Mutations in a minibinder designed against an actinomycete NUDIX hydrolase

A tryptophan in the target's N-terminal loop is the most distinctive residue of this site, which extends past hydrophobic loop residues to a glutamate-rich patch. The target is a NUDIX hydrolase from Actinomycetes, possibly one domain of it, and the binder has 79 residues. All structures and binding outcomes here are computational predictions, and none has been measured in the laboratory.

Target sequence: MEGQQWSHGTVGAQIIILTPAGEVLLQLRDNNPLIAFPGTWCIPGGHLEPGEEPRDCVIRELQEEMQLLVAPSDVKHLFSRQRTYGFEHTFWIRRDVDVGQIRLTEGQAVELHSRPSLWGLTLGYEDHEVLREFFRDLDTGGLP

Starting binder: DVKKYSDYDEKSLIKVLKIAAKRNGITLDELLKQLEEYGVKRIIFDYKKTRNKLYVFAIDKDNIVYNIGSYELTKEDLQ

The predicted pose of the binder on its target:
Amino acid sequence: MEGQQWSHGTVGAQIIILTPAGEVLLQLRDNNPLIAFPGTWCIPGGHLEPGEEPRDCVIRELQEEMQLLVAPSDVKHLFSRQRTYGFEHTFWIRRDVDVGQIRLTEGQAVELHSRPSLWGLTLGYEDHEVLREFFRDLDTGGLP
Amino acid sequence: DVKKYSDYDEKSLIKVLKIAAKRNGITLDELLKQLEEYGVKRIIFDYKKTRNKLYVFAIDKDNIVYNIGSYELTKEDLQ
């Protein structure tokens, strides 16, 4: 591959789903050895396809993995930043979720977690820091 | 030594890199030399079963992310 360059790319995008009751939706990753952060809880999301905008990525991933539809106008950008594993775009949305109606095609499970229960979980993608900052901004009125 | 590129299971990383090398028409050794030439410090990989797709990224010493590729896997790849 002398003289050939790899394309630059964002690793992924994720979306925090906050319910009216103050819970967030998390997804338990498979124990598959071919996936990142196997067997950990994570904020839902995925990897960008070529030419895809990060907002469209999280909308697509929710539909593909959970058959969960969200209006693009409801999806708010939180921040985009370098993590130890790569560059990640983080969005959020306020909406209700009926976990019993989710048809999950990726991962082992989905659950709604209140703030106290979040800090006892093993989270991938450095999502503890993301959620800590999210709730700080929520509490101070700093969310977009 | 591929272990330096990931904190995760070394066998899985070797399998991922072999797949990527094959799909790029090069040997594993040639891919490893390219990783050194790019100054790669970490490999991130993730398989999404919904699309049957393996995503592979390299991160260099300056935290620049390179998309090595995304590959639809065969049954042989998944064994």

Each mutant is built from and compared with the reference, the best design so far, which is initially the starting binder.

Mutant 1. L35M with R51K ranks lower. In the reference, binder L35 in helix 2 rests against target W6, and loop residue R51 forms salt bridges with target E49 and E64. The mutant has no reliable pose, so its contacts cannot explain the result.

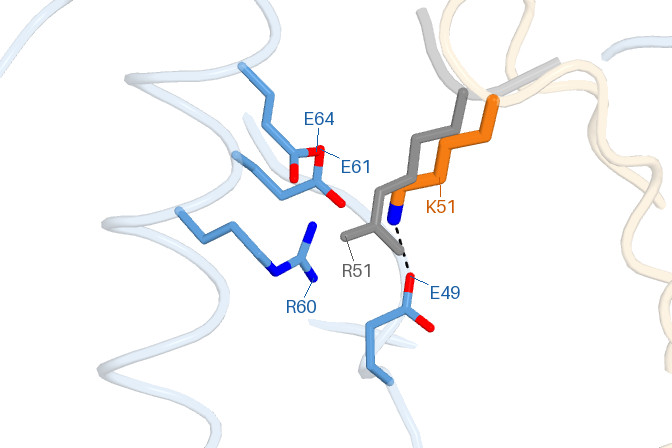
R51K beside target E49, R60, E61 and E64, with the old side chain gray, the new one orange and target residues blue. Here and below, any dashes link polar atoms that lie close in one sampled model; only those that persist from model to model count as bonds in the text.

Mutant 2. E10P, N24Q and R51K come out behind in the prediction, again without a dependable pose. Binder E10 and N24, in helix 1, have no steady target contacts in the reference. The recurrence of R51K suggests that lysine cannot match arginine's broad charged group, although proline could also disturb the helix.

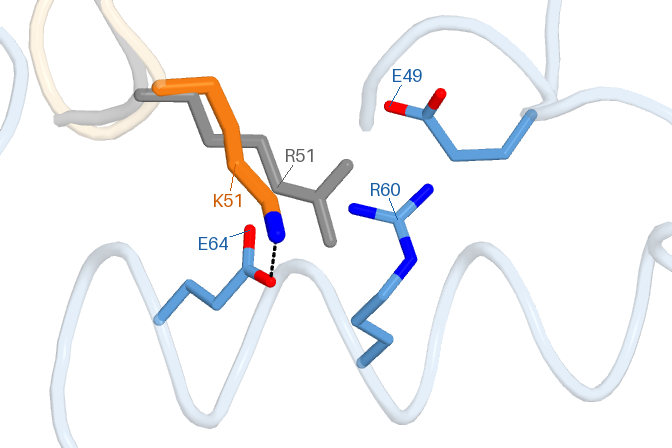
R51K near target E49, R60 and E64.

Mutant 3. S12M with N63M leaves the ranking about the same, and the reference stands. In helix 1, binder M12 exchanges serine's hydrogen bond to target P33 for nonpolar contact with P33 and L34. In strand 3, M63 bonds through its backbone to target Q82 and touches T84. Binder Y8 leaves target F37 and P38, so gains and losses may cancel.

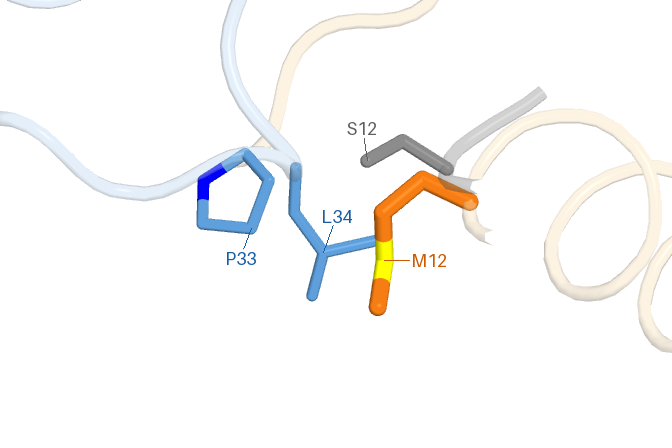
S12M with target P33 and L34.

Mutant 4. With D46Y, Y47V and Y66S, the modelled interface deteriorates sharply and no pose is trustworthy. In strand 1 of the reference, D46 forms a salt bridge with target R29 and hydrogen bonds to A36, H47 and Y125, while binder Y47 lies against target L34. Binder Y66 covers target W6 and H8. Losing the charge or either ring could be responsible.

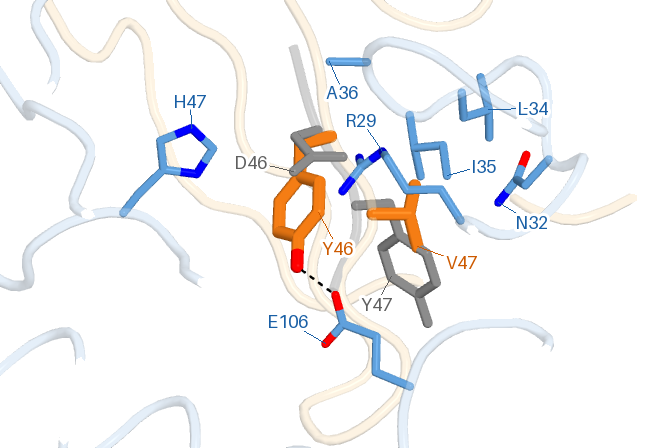
D46Y and Y47V among target R29, L34, I35, A36 and H47.

Mutant 5. I44F with N63G is predicted to strengthen binding greatly and becomes the reference. Binder I44 in strand 1 contacts only target Y85, whereas F44 also reaches V11, A36 and F37, plausibly filling a hydrophobic recess. G63 trades side-chain contact with target Q82 for a backbone hydrogen bond. The gain belongs to the pair, and comes despite lost bonds to the target backbone at P33 and A36.

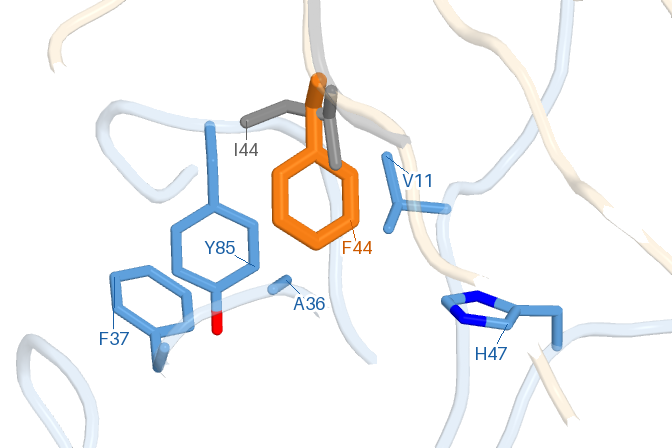
I44F among target V11, A36, F37, H47 and Y85.

Mutant 6. N24Q, L35M and D62N rank higher and are carried forward. Binder residue 24 shifts from grazing target Q4 to grazing W6, M35 meets W6 as leucine does, and loop residue 62 stays without steady contact. Elsewhere, binder Y47 gains target I35 and F57 gains target H47. The cause is unclear, but L35M now looks a less likely culprit in mutant 1.

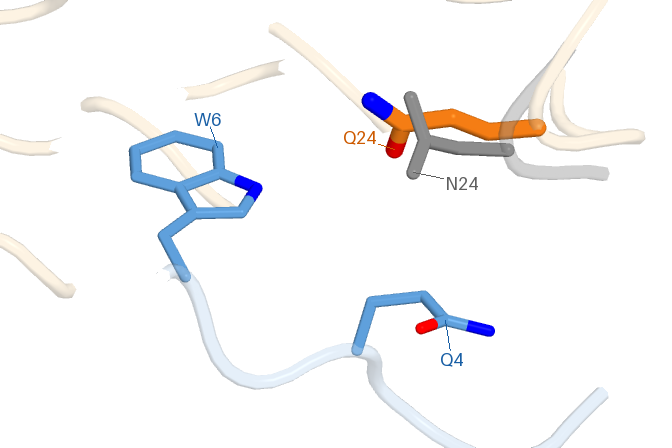
N24Q near target Q4 and W6.

Mutant 7. S12I with F57L is predicted to weaken binding. Binder I12 sits more closely against target P33 than serine does. In strand 2, L57 keeps target V11 but loses H47. Contact between an aromatic ring and this histidine may matter, though the mutations are not separated.

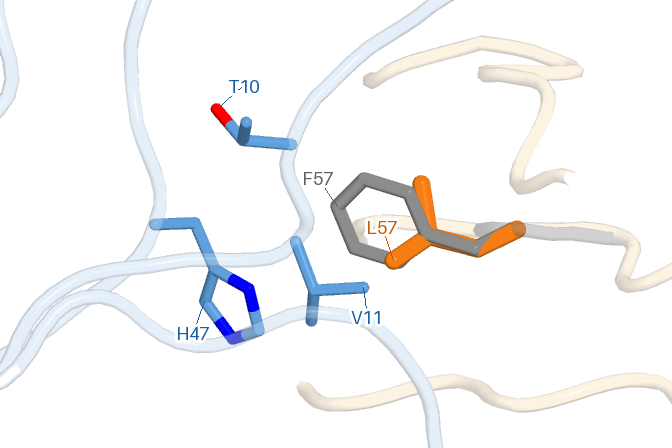
F57L with target T10, V11 and H47.

Mutant 8. Y8Q comes out ahead in the prediction and becomes the reference. This binder loop residue only brushes target A36 as tyrosine, and I35 and A36 as glutamine. Binder D9 gains target P33 while other contacts lapse. A poorly buried ring may be dispensable here, but the contacts offer no clear explanation.

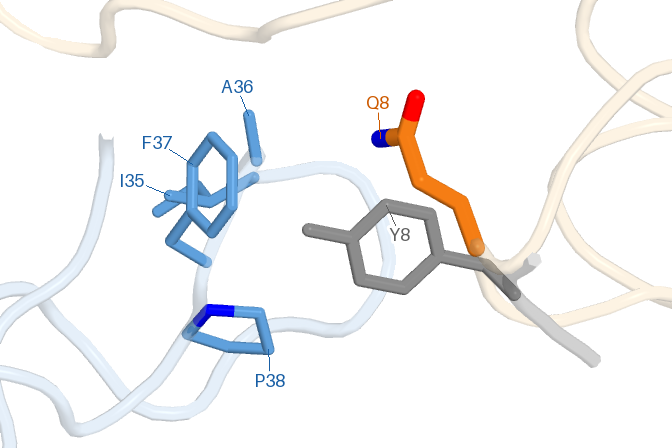
Y8Q beside target I35, A36, F37 and P38.

Mutant 9. Y47T is predicted to destabilize the complex severely. Binder T47 retains the backbone pairing and contact with target L34, and even adds a hydrogen bond. However, neighbouring K48 loses target G45 and H47 and moves toward R60 and E61. The tyrosine may therefore help position this end of strand 1.

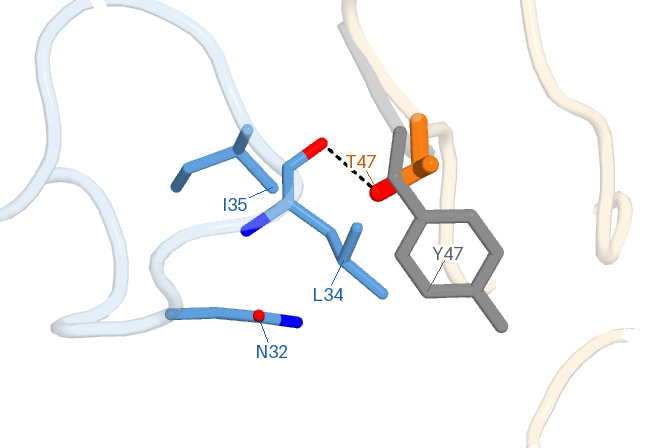
Y47T next to target N32, L34 and I35.

Mutant 10. K49R, K53E and I59T rank lower. Binder loop residue R49 preserves the salt bridge to target D30 and adds bonds to the backbone of T105 and G107. In strand 2, E53 loses the salt bridge to target E49, and T59 loses slight contact around target Y85. Charge reversal beside a glutamate is a plausible cause.

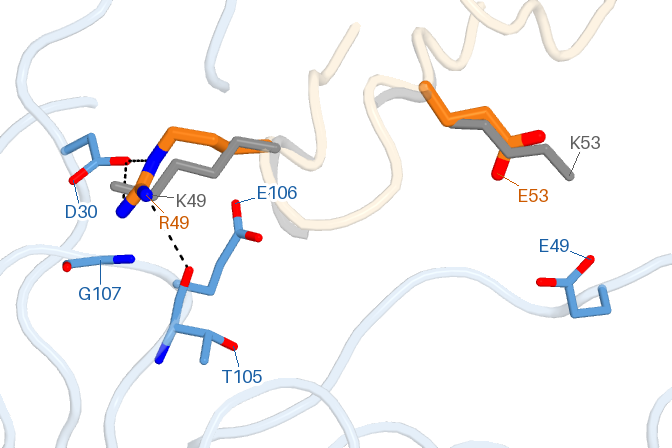
K49R and K53E with target D30, E49, T105, E106 and G107.

Mutant 11. The modelled interface deteriorates with F44L, R51M and I68K. Binder L44, like the original isoleucine, reaches only target Y85, and M51 forfeits the salt bridges to target E49 and E64. K68 in strand 3 still leans on target W6. The losses fit a preference for a ring at binder position 44 and arginine at 51, without isolating either.

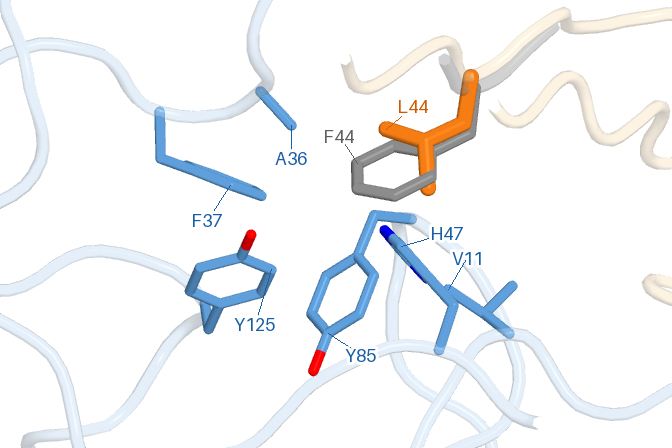
F44L among target V11, A36, F37, Y85 and Y125.

Mutant 12. Q8F with Y38N falls far behind in the prediction. Binder F8 settles against target A36, but D9 loses P33. In helix 2, N38 still touches target W6 but lacks tyrosine's hydrogen bond to its backbone, and binder L31 loses W6 too. A looser hold on the tryptophan may contribute, as may the return of a ring at position 8.

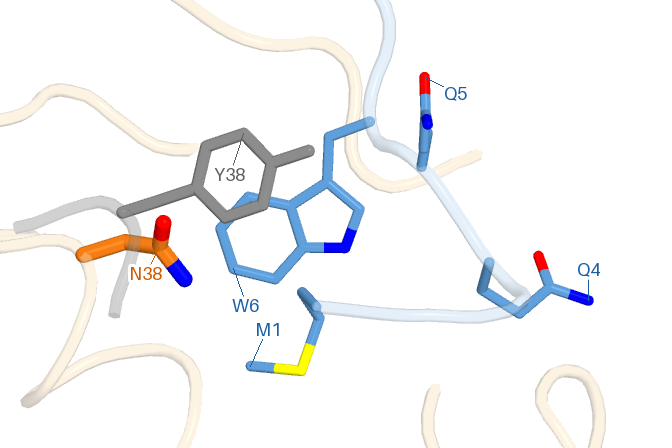
Y38N near target Q4, Q5 and W6.

Mutant 13. Q8R, N67E and L78I produce no clear change in rank and are not kept. Binder R8 adds hydrogen bonds to the target backbone from P33 to I35, while D9 and S12 lose interactions with P33. In strand 3, E67 retains the backbone pairing with target S7, which needs no particular side chain. Binder I78 gives up a marginal contact with target L34.

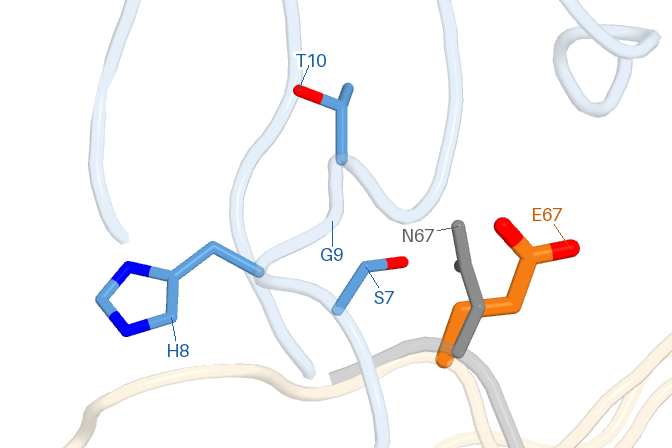
N67E alongside target S7, H8, G9 and T10.

Mutant 14. I59M leaves predicted binding essentially unchanged, so the reference stays. Binder I59 skims target Q82, Y85 and G86, and methionine extends this light contact to R83 and T84. The extra length apparently buries little.

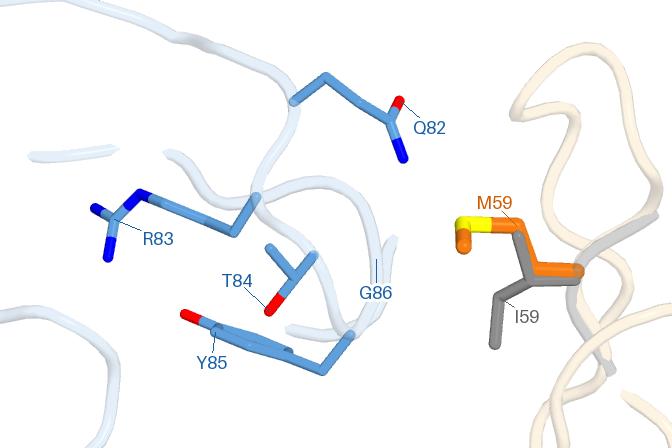
I59M beside target Q82, R83, T84, Y85 and G86.

Mutant 15. F57Y ranks level with the reference and is not adopted. Binder Y57 loses target V11 but stays against H47 and adds a hydrogen bond to it. Together with mutant 7, this suggests that either ring suits the histidine.

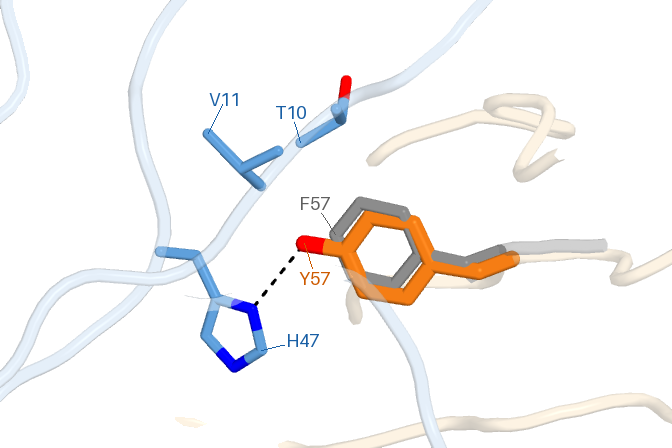
F57Y with target T10, V11 and H47.

Mutant 16. I68R is predicted to weaken binding. Binder I68 lies against target W6, whereas arginine makes no steady contact. Binder L31 and Q34 also lose W6, and Y38 loses its hydrogen bond there. A compact hydrophobic side chain probably helps seat the tryptophan.

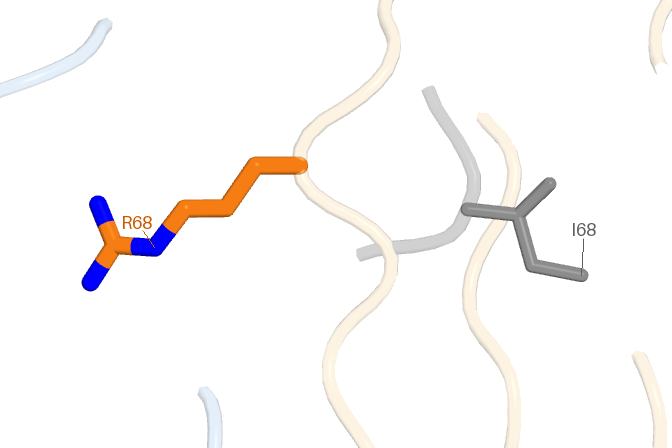
I68R, with the old binder laid onto the new pose and no target residue close enough to draw.

Mutant 17. F45R with Y66H ranks far lower. In strand 1, F45 rests on target L34, but R45 only skirts that loop, and binder Y47 loses its backbone pairing with L34. In strand 3, H66 keeps target W6 but loses H8. Both mutations reduce hydrophobic surface, and either could be responsible.

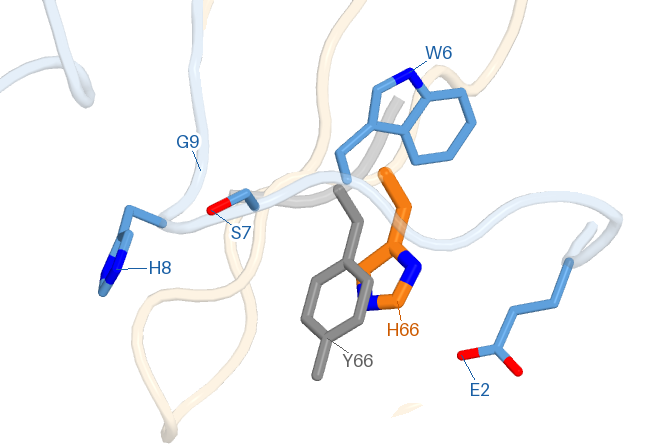
Y66H near target W6, S7, H8 and G9.

Mutant 18. K48L is predicted to destabilize the complex strongly. Binder K48 in strand 1 forms a salt bridge with target E65, bonds to the backbone of G45 and touches H47 and E106. Leucine keeps only E106. The lysine's charged tip appears well worth its proximity to positively charged target R29.

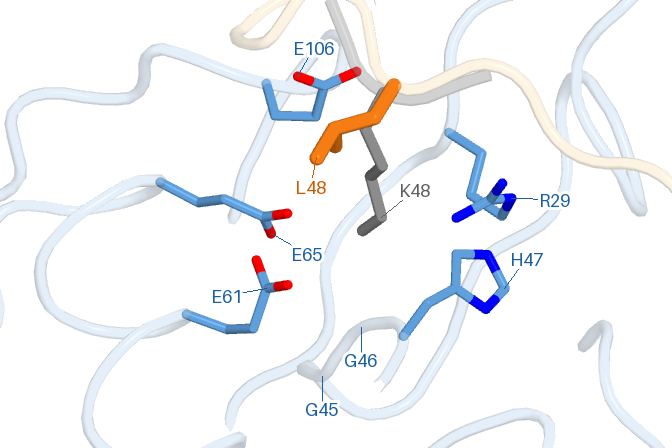
K48L among target R29, G45, H47, E61, E65 and E106.

The best design is mutant 8, carrying Y8Q, N24Q, L35M, I44F, D62N and N63G. It ranks far higher than the starting binder, and its interface is predicted with confidence.

Final binder: DVKKYSDQDEKSLIKVLKIAAKRQGITLDELLKQMEEYGVKRIFFDYKKTRNKLYVFAIDKNGIVYNIGSYELTKEDLQ

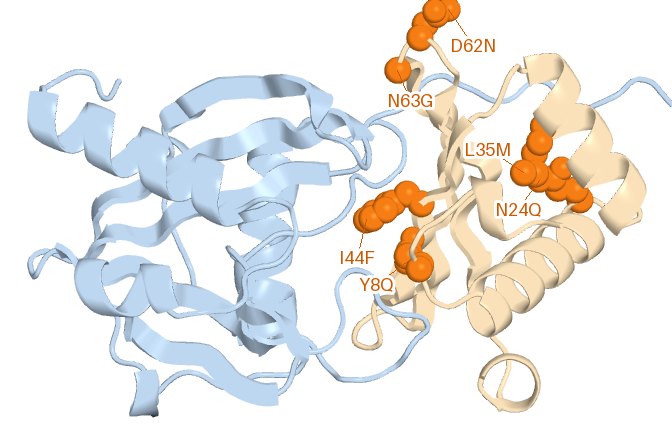
The final complex, with the target pale blue, the binder pale orange and side chains that differ from the start as orange spheres.

For this target, the predictions favor a binder with complementary charges beside hydrophobic anchors. Single mutations support lysine at binder position 48 facing target E65, tyrosine at 47 beside target L34, isoleucine at 68 against target W6, and glutamine over tyrosine at 8. Evidence from combined mutations is less certain. It favors binder F44 in the recess between target V11, A36, F37 and Y85, F45 on target L34, Y38 and Y66 around target W6, and a ring at 57 against target H47. It also favors binder D46 opposite target R29, and R51 and K53 at the acidic patch. The predictions argue against shrinking these rings, removing or reversing these charges, and putting arginine at 68, while extra peripheral contacts alone bring no evident benefit.